# Side-chain changes in a nanobody against a YlxP-like protein

Our target is a YlxP-like protein from Bacillota: MIVLGMKVSFLIYHSYSLKDKRSVIKSIIKKTQNKFNVSISEVEAYDTINQGVLGIAVVSNNRIVCQQTLDQVIQEIEDNGEVEIHSIEREEL

Our starting nanobody, numbered sequentially along its chain, is: QLQLVESGGGLVQAGGSMRLSCAASRNTADFRMGWHRQAPGKQRELVAKITKRGTHYADSVKGRFTISRDNTKNTVYLQMNSLKVEDTAVYYCAAFDYYSDERYWGQGTQVTVSS

Predicted structure:
């Protein structure tokens, strides 16, 4: 059993309230859950208006499949025109 | 290690055009590449970014600026058209390596738009 995780930290452009941030976070989480079989949640920076931190985890019997899935999630987040990824922390669980 | 060197900045009249170049010391085809700018007394802001999947522009420059790259020369370009006085800033080339989690910045090039 292979379990890979990551934390993705990003700047949120044009976020002027926690309401604006929550809308962006919810959209990213929903799109990611619809496209990929992963666990995803906001895990840090809850009170920071212009930053999001998402935790993502994937399970498989194949390490390459786990790595490829996380790479695709990274690109899905980066393709969002409202955010810019600043940091990616990876770990095997 | 990645080094980024910007060039092409200078003085230009409002309504004019200018092209910035950013030469990278090695291959960046798999990186996010981008241009940021910082005007006096303001925070650094994204201007444009380019990845393998596409491009994104700040609303203030959309339709006027074009980011592109030539991976055979390890160079990223910013074509700036219809320049305005508010485009006056130091322009920085930036790179982000998704694998190593490393960010790189150039030293910046001054763009001054006079009326």
């Amino acid at each position: 059993m292979i379990v890979l995780g990551m934390k993705v930290s990003f700047l949120i452009y044009h976020s002027y309230s926690l309401k604006d941030k929550r809308s962006v976070i919810k959209s990213i989480i929903k799109k990611t859950q619809n496209k990929f079989n992963v666990s995803i949640s906001e895990v840090e920076a809850y009170d920071t208006i212009n930053q999001g931190v998402l935790g993502i985890a994937v399970v498989s019997n194949n390490r390459i499949v786990c790595q490829q899935t996380l790479d695709q999630v990274i690109q899905e987040i980066e393709d969002n025109g409202e955010v810019e990824i600043h940091s990616i922390e990876r770990e095997e669980l | 290690q990645l080094q980024l060197v910007e060039s092409g900045g200078g003085l230009v009249q409002a309504g004019g055009s200018m092209r910035l170049s950013c030469a990278a010391s090695r291959n960046t085809a798999d990186f996010r590449m981008g241009w940021h700018r910082q005007a006096p007394g303001k925070q650094r802001e994204l201007v444009a970014k380019i990845t393998k999947r596409g491009t994104h522009y700040a609303d203030s420059v959309k339709g006027r600026f074009t980011i592109s790259r030539d991976n055979t020369k390890n160079t990223v370009y910013l074509q700036m058209n219809s320049l305005k006085v508010e485009d006056t800033a130091v322009y920085y080339c930036a790179a982000f390596d998704y694998y190593s989690d490393e960010r790189y910045w150039g030293q910046g090039t001054q763009v001054t738009v006079s009326s």

Every structure and outcome we discuss is a computational prediction, and none is measured.

## Step 1: R to A at position 53

In terms of predicted binding, R to A at position 53 is a large setback from the starting design, our first baseline. In the binder's CDR2 loop, R53 lies against the target's helical residues Q75 and D79 and forms a salt bridge with D79. Alanine has neither that reach nor that charge, which may be why the variant cannot be placed reliably on the target. We keep arginine.

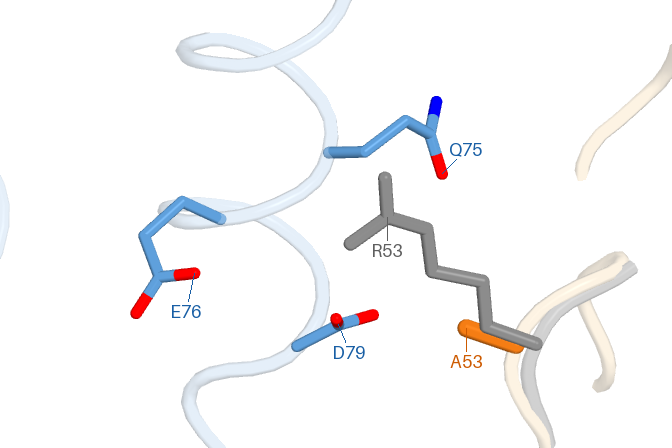
R to A at position 53 is overlaid on the baseline pose near target Q75, E76 and D79, with the old side chain gray, the new one orange and target residues blue. Throughout, dashed lines are the polar contacts of just the one model drawn; the discussion ignores those that don't recur across predictions.

## Step 2: F to T at position 96

We examine F to T at position 96, and the computed result is a heavy loss of binding relative to the baseline. F96, in CDR3, rests against I85, H86 and I88 on a target strand. Small, polar threonine probably cannot cover that surface, and no convincing complex emerges. Phenylalanine stays.

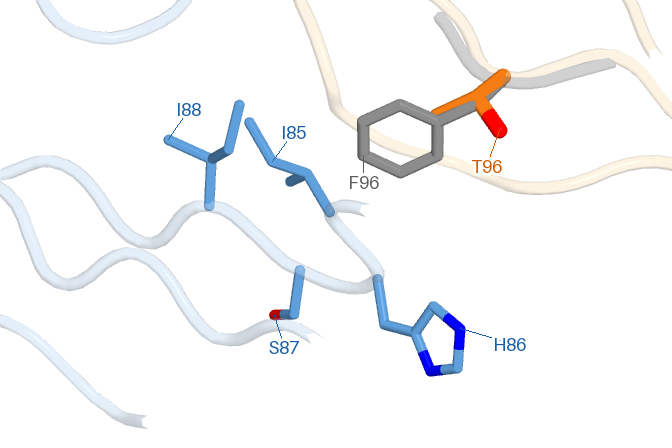
F to T at position 96 is overlaid on the baseline pose beside target I85, H86 and I88.

## Step 3: R to L at position 103

As a result of R to L at position 103, predicted affinity increases. R103, in CDR3, makes a salt bridge with target E84 and both touches and hydrogen-bonds to target H86. Leucine has no lasting contact with the target, although binder H56 gains a hydrogen bond to the backbone of target D79. The contacts do not readily explain why this trade helps. We carry L103 forward in the new baseline.

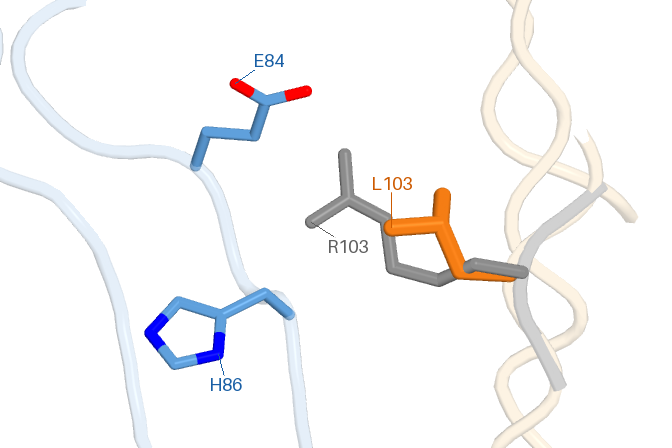
R to L at position 103 appears with target E84 and H86.

## Step 4: R to Q at position 53

Changing R to Q at position 53 renders the modelled binder less sticky toward the target. Glutamine still leans on target Q75 and D79, but the salt bridge to D79 goes, as does the bond from binder H56 to that residue's backbone. Taken with alanine, this suggests that length preserves some of the interaction and positive charge adds more. The baseline stands.

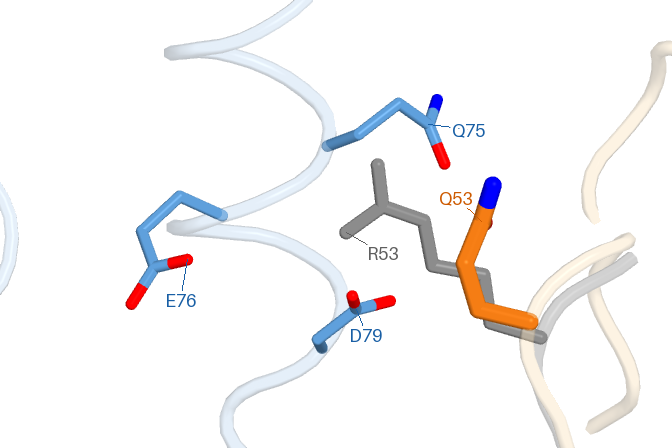
R to Q at position 53 appears with target Q75, E76 and D79.

## Step 5: H to L at position 56

Next is H to L at position 56, and relative to the baseline, predicted binding deteriorates. H56, in CDR2, touches target D79 and G81 and hydrogen-bonds to the D79 backbone. Leucine retains only the contact with G81. Its side chain cannot form a hydrogen bond, a plausible cost where the target offers accessible backbone. We keep histidine.

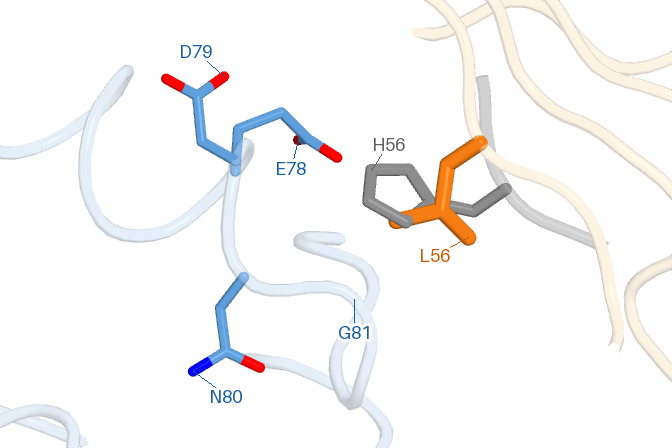
H to L at position 56 is shown near target D79, N80 and G81.

## Step 6: F to I at position 96

Given F to I at position 96, the variant is expected to fall far short of the baseline in binding. Where phenylalanine covers target I85, H86 and I88, isoleucine leaves us without a dependable bound arrangement. Since threonine fares similarly, hydrophobicity alone seems insufficient, and the broad, flat ring may be what matters. F96 remains.

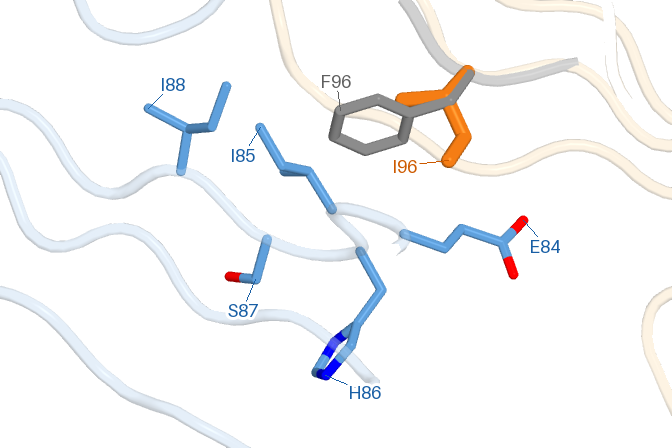
F to I at position 96 is overlaid on the baseline pose along target E84 through I88.

## Step 7: D to L at position 101

For predicted binding, D to L at position 101 is a major retreat from the baseline. D101, in CDR3, sits against target S87 and I88 and hydrogen-bonds to the I88 backbone. Leucine touches I88 and R90 but gives up that bond. Binder Y98 also loses its contact with target I88 and its backbone hydrogen bond to R90, so the disturbance appears to spread along the loop. We set this mutation aside.

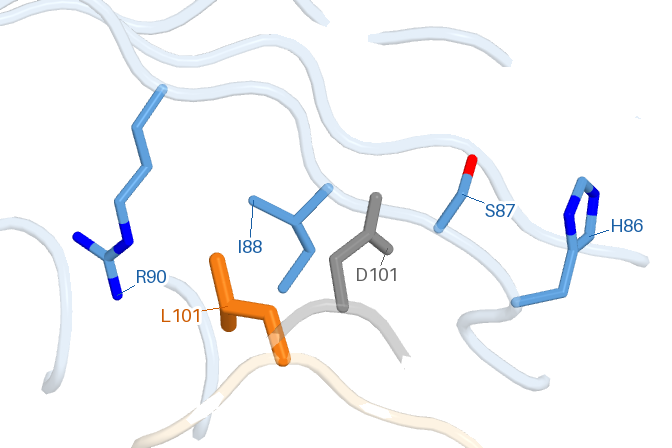
D to L at position 101 is shown with target S87, I88 and R90.

## Step 8: K to I at position 49

When we examine K to I at position 49, the predicted result is a large loss of binding. K49, in CDR2, forms a salt bridge with target E78 and hydrogen-bonds to the backbone of target E78 and V83. Isoleucine has no polar tip to do any of this, which may explain why no trustworthy complex is found. Lysine stays.

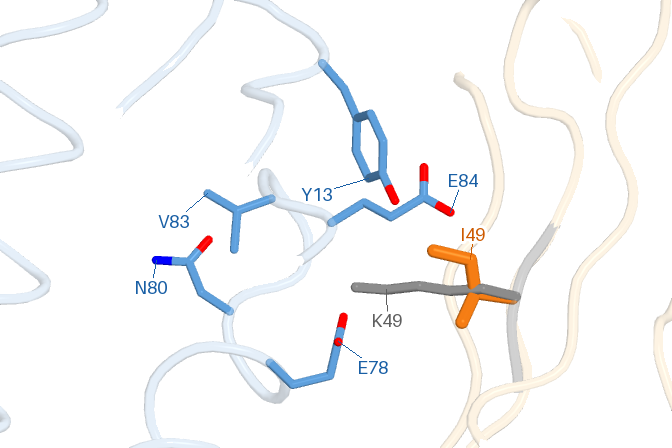
K to I at position 49 is overlaid on the baseline pose near target E78 and V83.

## Step 9: K to R at position 49

With K to R at position 49, computed affinity decreases. Arginine keeps the bonds to the target backbone at E78 and V83 and adds N80, but its salt bridge goes to E84 instead of E78. Meanwhile, binder H56 switches its backbone partner from target D79 to G81. Positive charge alone is apparently not enough, and its placement may count too. The baseline is unchanged.

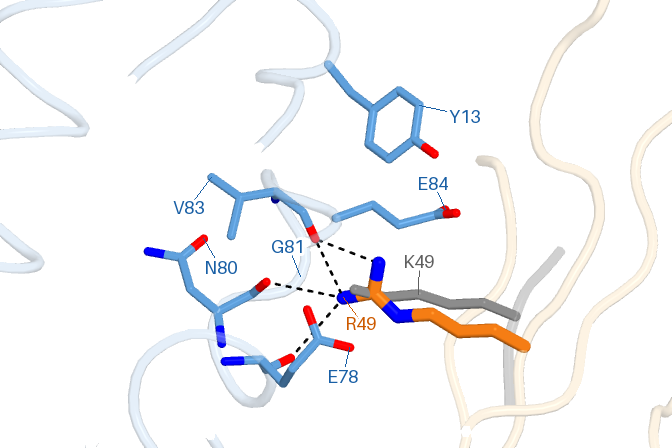
K to R at position 49 appears among target E78, N80, V83 and E84.

## Step 10: Y to Q at position 99

Changing Y to Q at position 99 makes the binder stickier toward the target in the prediction. Y99, in CDR3, contributes a hydrogen bond from its own backbone to target R90. Glutamine preserves this and adds a hydrogen bond to D71 on the target helix. Its flexible amide seems to find a partner that the tyrosine ring does not. Q99 joins L103 in the baseline.

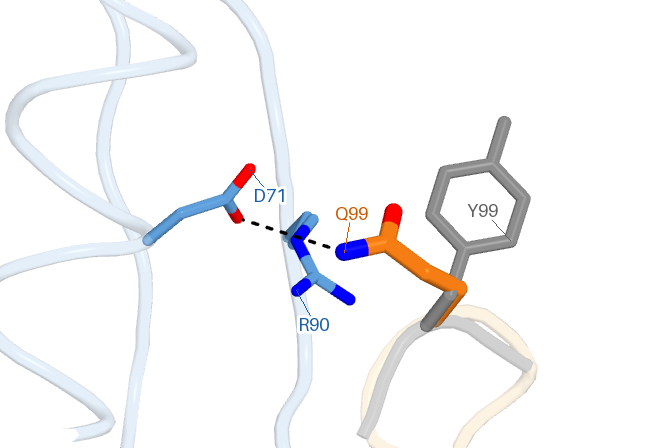
Y to Q at position 99 appears with target D71 and R90.

## Step 11: D to S at position 101

We come to D to S at position 101, and relative to the baseline, predicted binding improves. Serine, like aspartate, touches target I88 and hydrogen-bonds to its backbone, though the contact with S87 drops away. No new contact here explains the gain. Perhaps a small, neutral side chain does the same job at less cost near an acidic target surface. We carry S101 forward with Q99 and L103.

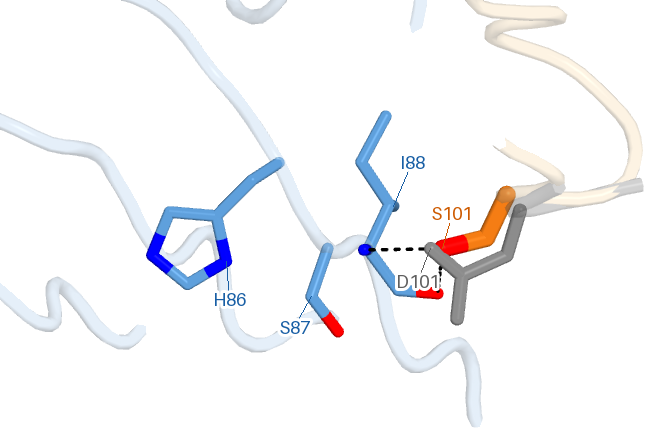
D to S at position 101 is shown beside target H86, S87 and I88.

## Step 12: S to L at position 101

Given S to L at position 101, we expect binding far below the baseline. Leucine still meets target I88 but loses the hydrogen bond to its backbone. Elsewhere, binder Y98 loses contact with target Q75, while binder R53 loses a salt bridge it now makes with target E76, along with a potentially repulsive approach to target K35. As in step 7, added bulk and the missing hydrogen bond are likely costs. Serine stays.

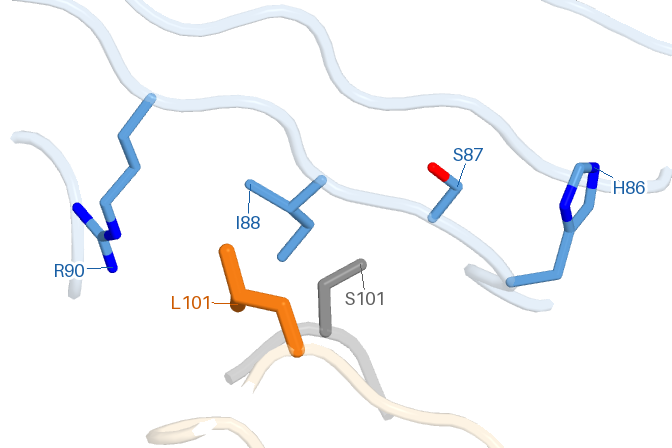
S to L at position 101 is shown with target S87, I88 and R90.

## Step 13: T to S at position 51

In terms of modelled binding, T to S at position 51 is a move backward from the baseline. T51, in CDR2, only grazes target Q75, E78 and D79, and serine brushes Q75 alone. Such faint contacts explain little, although the missing methyl group might help fill space or shape the loop. We retain threonine.

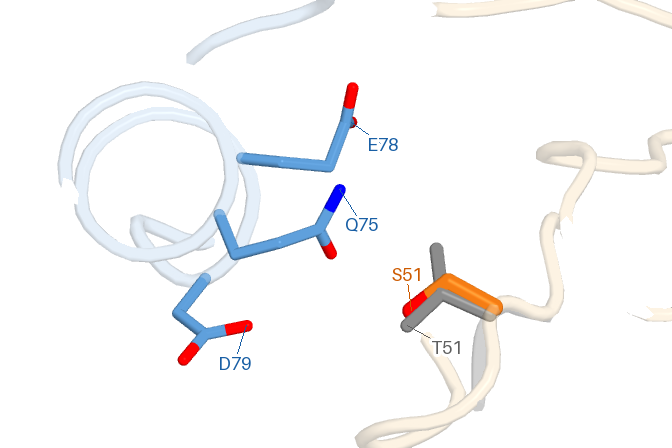
T to S at position 51 appears near target Q75, E78 and D79.

## Step 14: R to Y at position 32

We look at binding for R to Y at position 32, and the computed result is a steep loss. R32, in CDR1, lies against target E78 and E84, forms salt bridges with them and hydrogen-bonds to the I85 backbone. It thus spans helix and strand. Neutral tyrosine cannot reproduce that charge pairing, and the variant has no well-defined placement. Arginine remains.

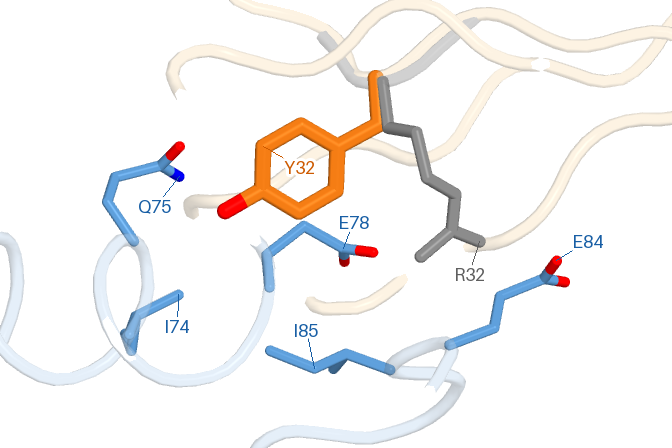
R to Y at position 32 is overlaid on the baseline pose near target E78, E84 and I85.

## Step 15: H to Q at position 56

After H to Q at position 56, predicted affinity holds about level. In the current baseline, H56 rests against target G81 and hydrogen-bonds to its backbone, and glutamine does the same. Alongside the leucine result, this suggests that a hydrogen-bonding group matters more here than the ring. With no clear gain, we keep histidine.

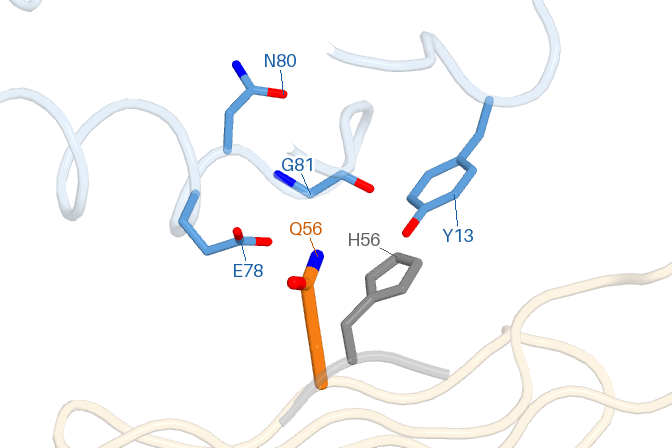
H to Q at position 56 is shown near target N80 and G81.

## Step 16: R to H at position 32

Changing R to H at position 32 leaves the modelled binder far less sticky toward the target. No reliable complex emerges, so we cannot assign new contacts. Histidine is shorter and mostly neutral, and presumably cannot replace arginine's links to target E78, E84 and I85. As with tyrosine, we stay with R32.

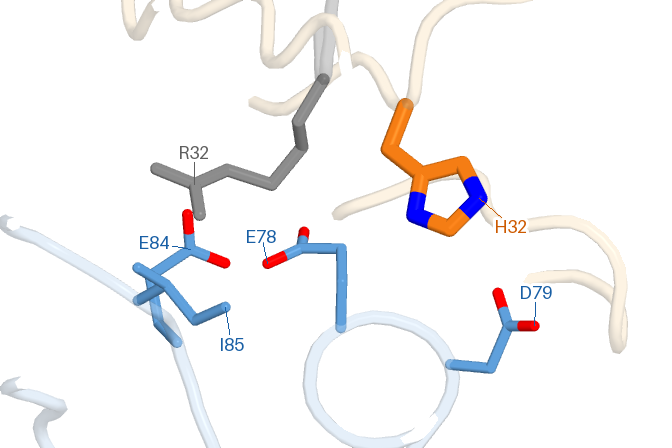
R to H at position 32 appears with target E78, E84 and I85.

## Step 17: Y to W at position 98

Next is Y to W at position 98, and against the baseline, predicted binding weakens. Y98, in CDR3, nestles among target I74, Q75, E78 and I88 and hydrogen-bonds to E78. Tryptophan keeps those neighbours, and the backbone hydrogen bond to target R90 survives, but the bond to E78 disappears. That points to a role for the tyrosine hydroxyl, though the larger ring may also fit less well. Tyrosine stays.

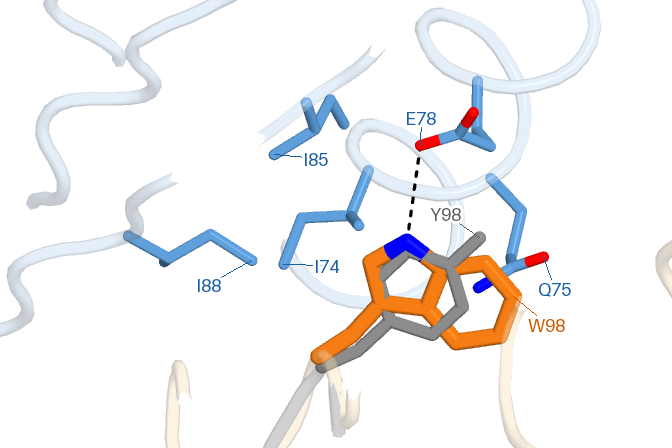
Y to W at position 98 is shown among target I74, Q75, E78 and I88.

## Step 18: K to Y at position 49

Given K to Y at position 49, the variant is expected to trail the baseline in binding by a wide margin. Lysine at this point pairs with the charge of target E78 and hydrogen-bonds to the V83 backbone. Tyrosine bonds to the backbone of E78 and V83 but forms no salt bridge, and binder R53 loses its bridge to target E76. Hydrogen bonds from a bulky, neutral ring seem a poor substitute, and we keep lysine.

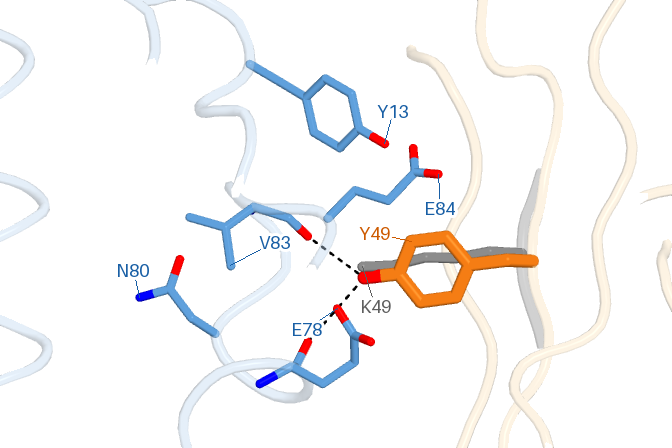
K to Y at position 49 appears near target Y13, E78 and V83.

## Step 19: K to M at position 49

For computed binding, K to M at position 49 is a setback from the baseline. Lysine's salt bridge and hydrogen bond give way to glancing contacts with target Y13, E78, V83 and E84. Binder Q99 loses its bond to target D71, and binder R53 no longer sits close to target K35. Methionine's lysine-like shape may make it less disruptive than isoleucine or tyrosine, but K49 stays.

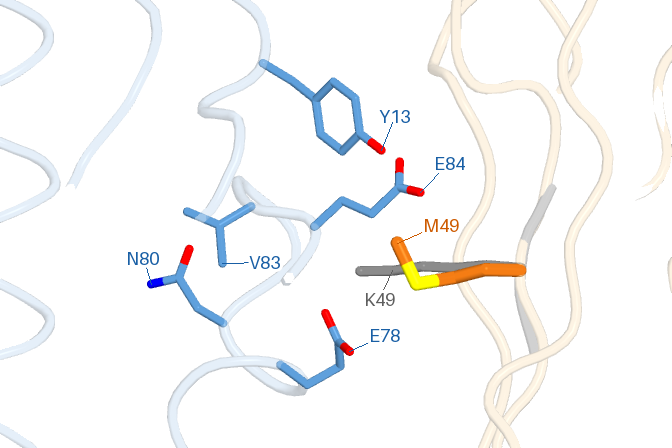
K to M at position 49 is shown with target Y13, E78, V83 and E84.

## The resulting design and what the target wants

The best design in this series combines Y to Q at position 99, D to S at position 101 and R to L at position 103. Its interface is modelled with confidence, and it is predicted to bind far better than the start.

Its sequence is: QLQLVESGGGLVQAGGSMRLSCAASRNTADFRMGWHRQAPGKQRELVAKITKRGTHYADSVKGRFTISRDNTKNTVYLQMNSLKVEDTAVYYCAAFDYQSSELYWGQGTQVTVSS

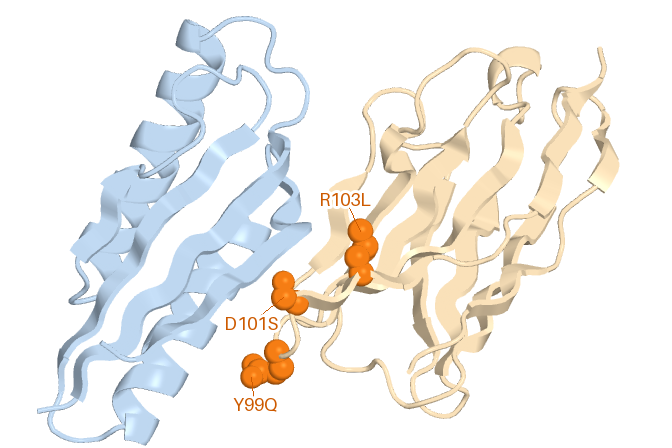
The whole final complex shows the target in pale blue and the binder in pale orange, with side chains that differ from the start as orange spheres.

So what does this target want? The predictions favor long, positive side chains facing its acidic residues: binder R32 at target E78 and E84, binder K49 at E78, and binder R53 at E76 and D79. Every neutral replacement tried at these positions loses ground, and at position 49 even arginine does.

They also favor particular aromatic rings in CDR3, with binder F96 against the target strand and binder Y98 spanning strand and helix while hydrogen-bonding to target E78. Around these, they prefer polar binder residues: serine at 101 for the target's I88 backbone, glutamine at 99 for its D71, and histidine or glutamine at 56 for its G81 backbone. Threonine over serine at 51 and leucine over arginine at 103 are preferences the contacts leave largely unexplained.

By these predictions, we should avoid removing the binder's charges at 32, 49 and 53, trading the ring at 96 for a smaller branched side chain, enlarging the ring at 98, or putting leucine at 56 or 101, where the target's backbone offers a hydrogen bond.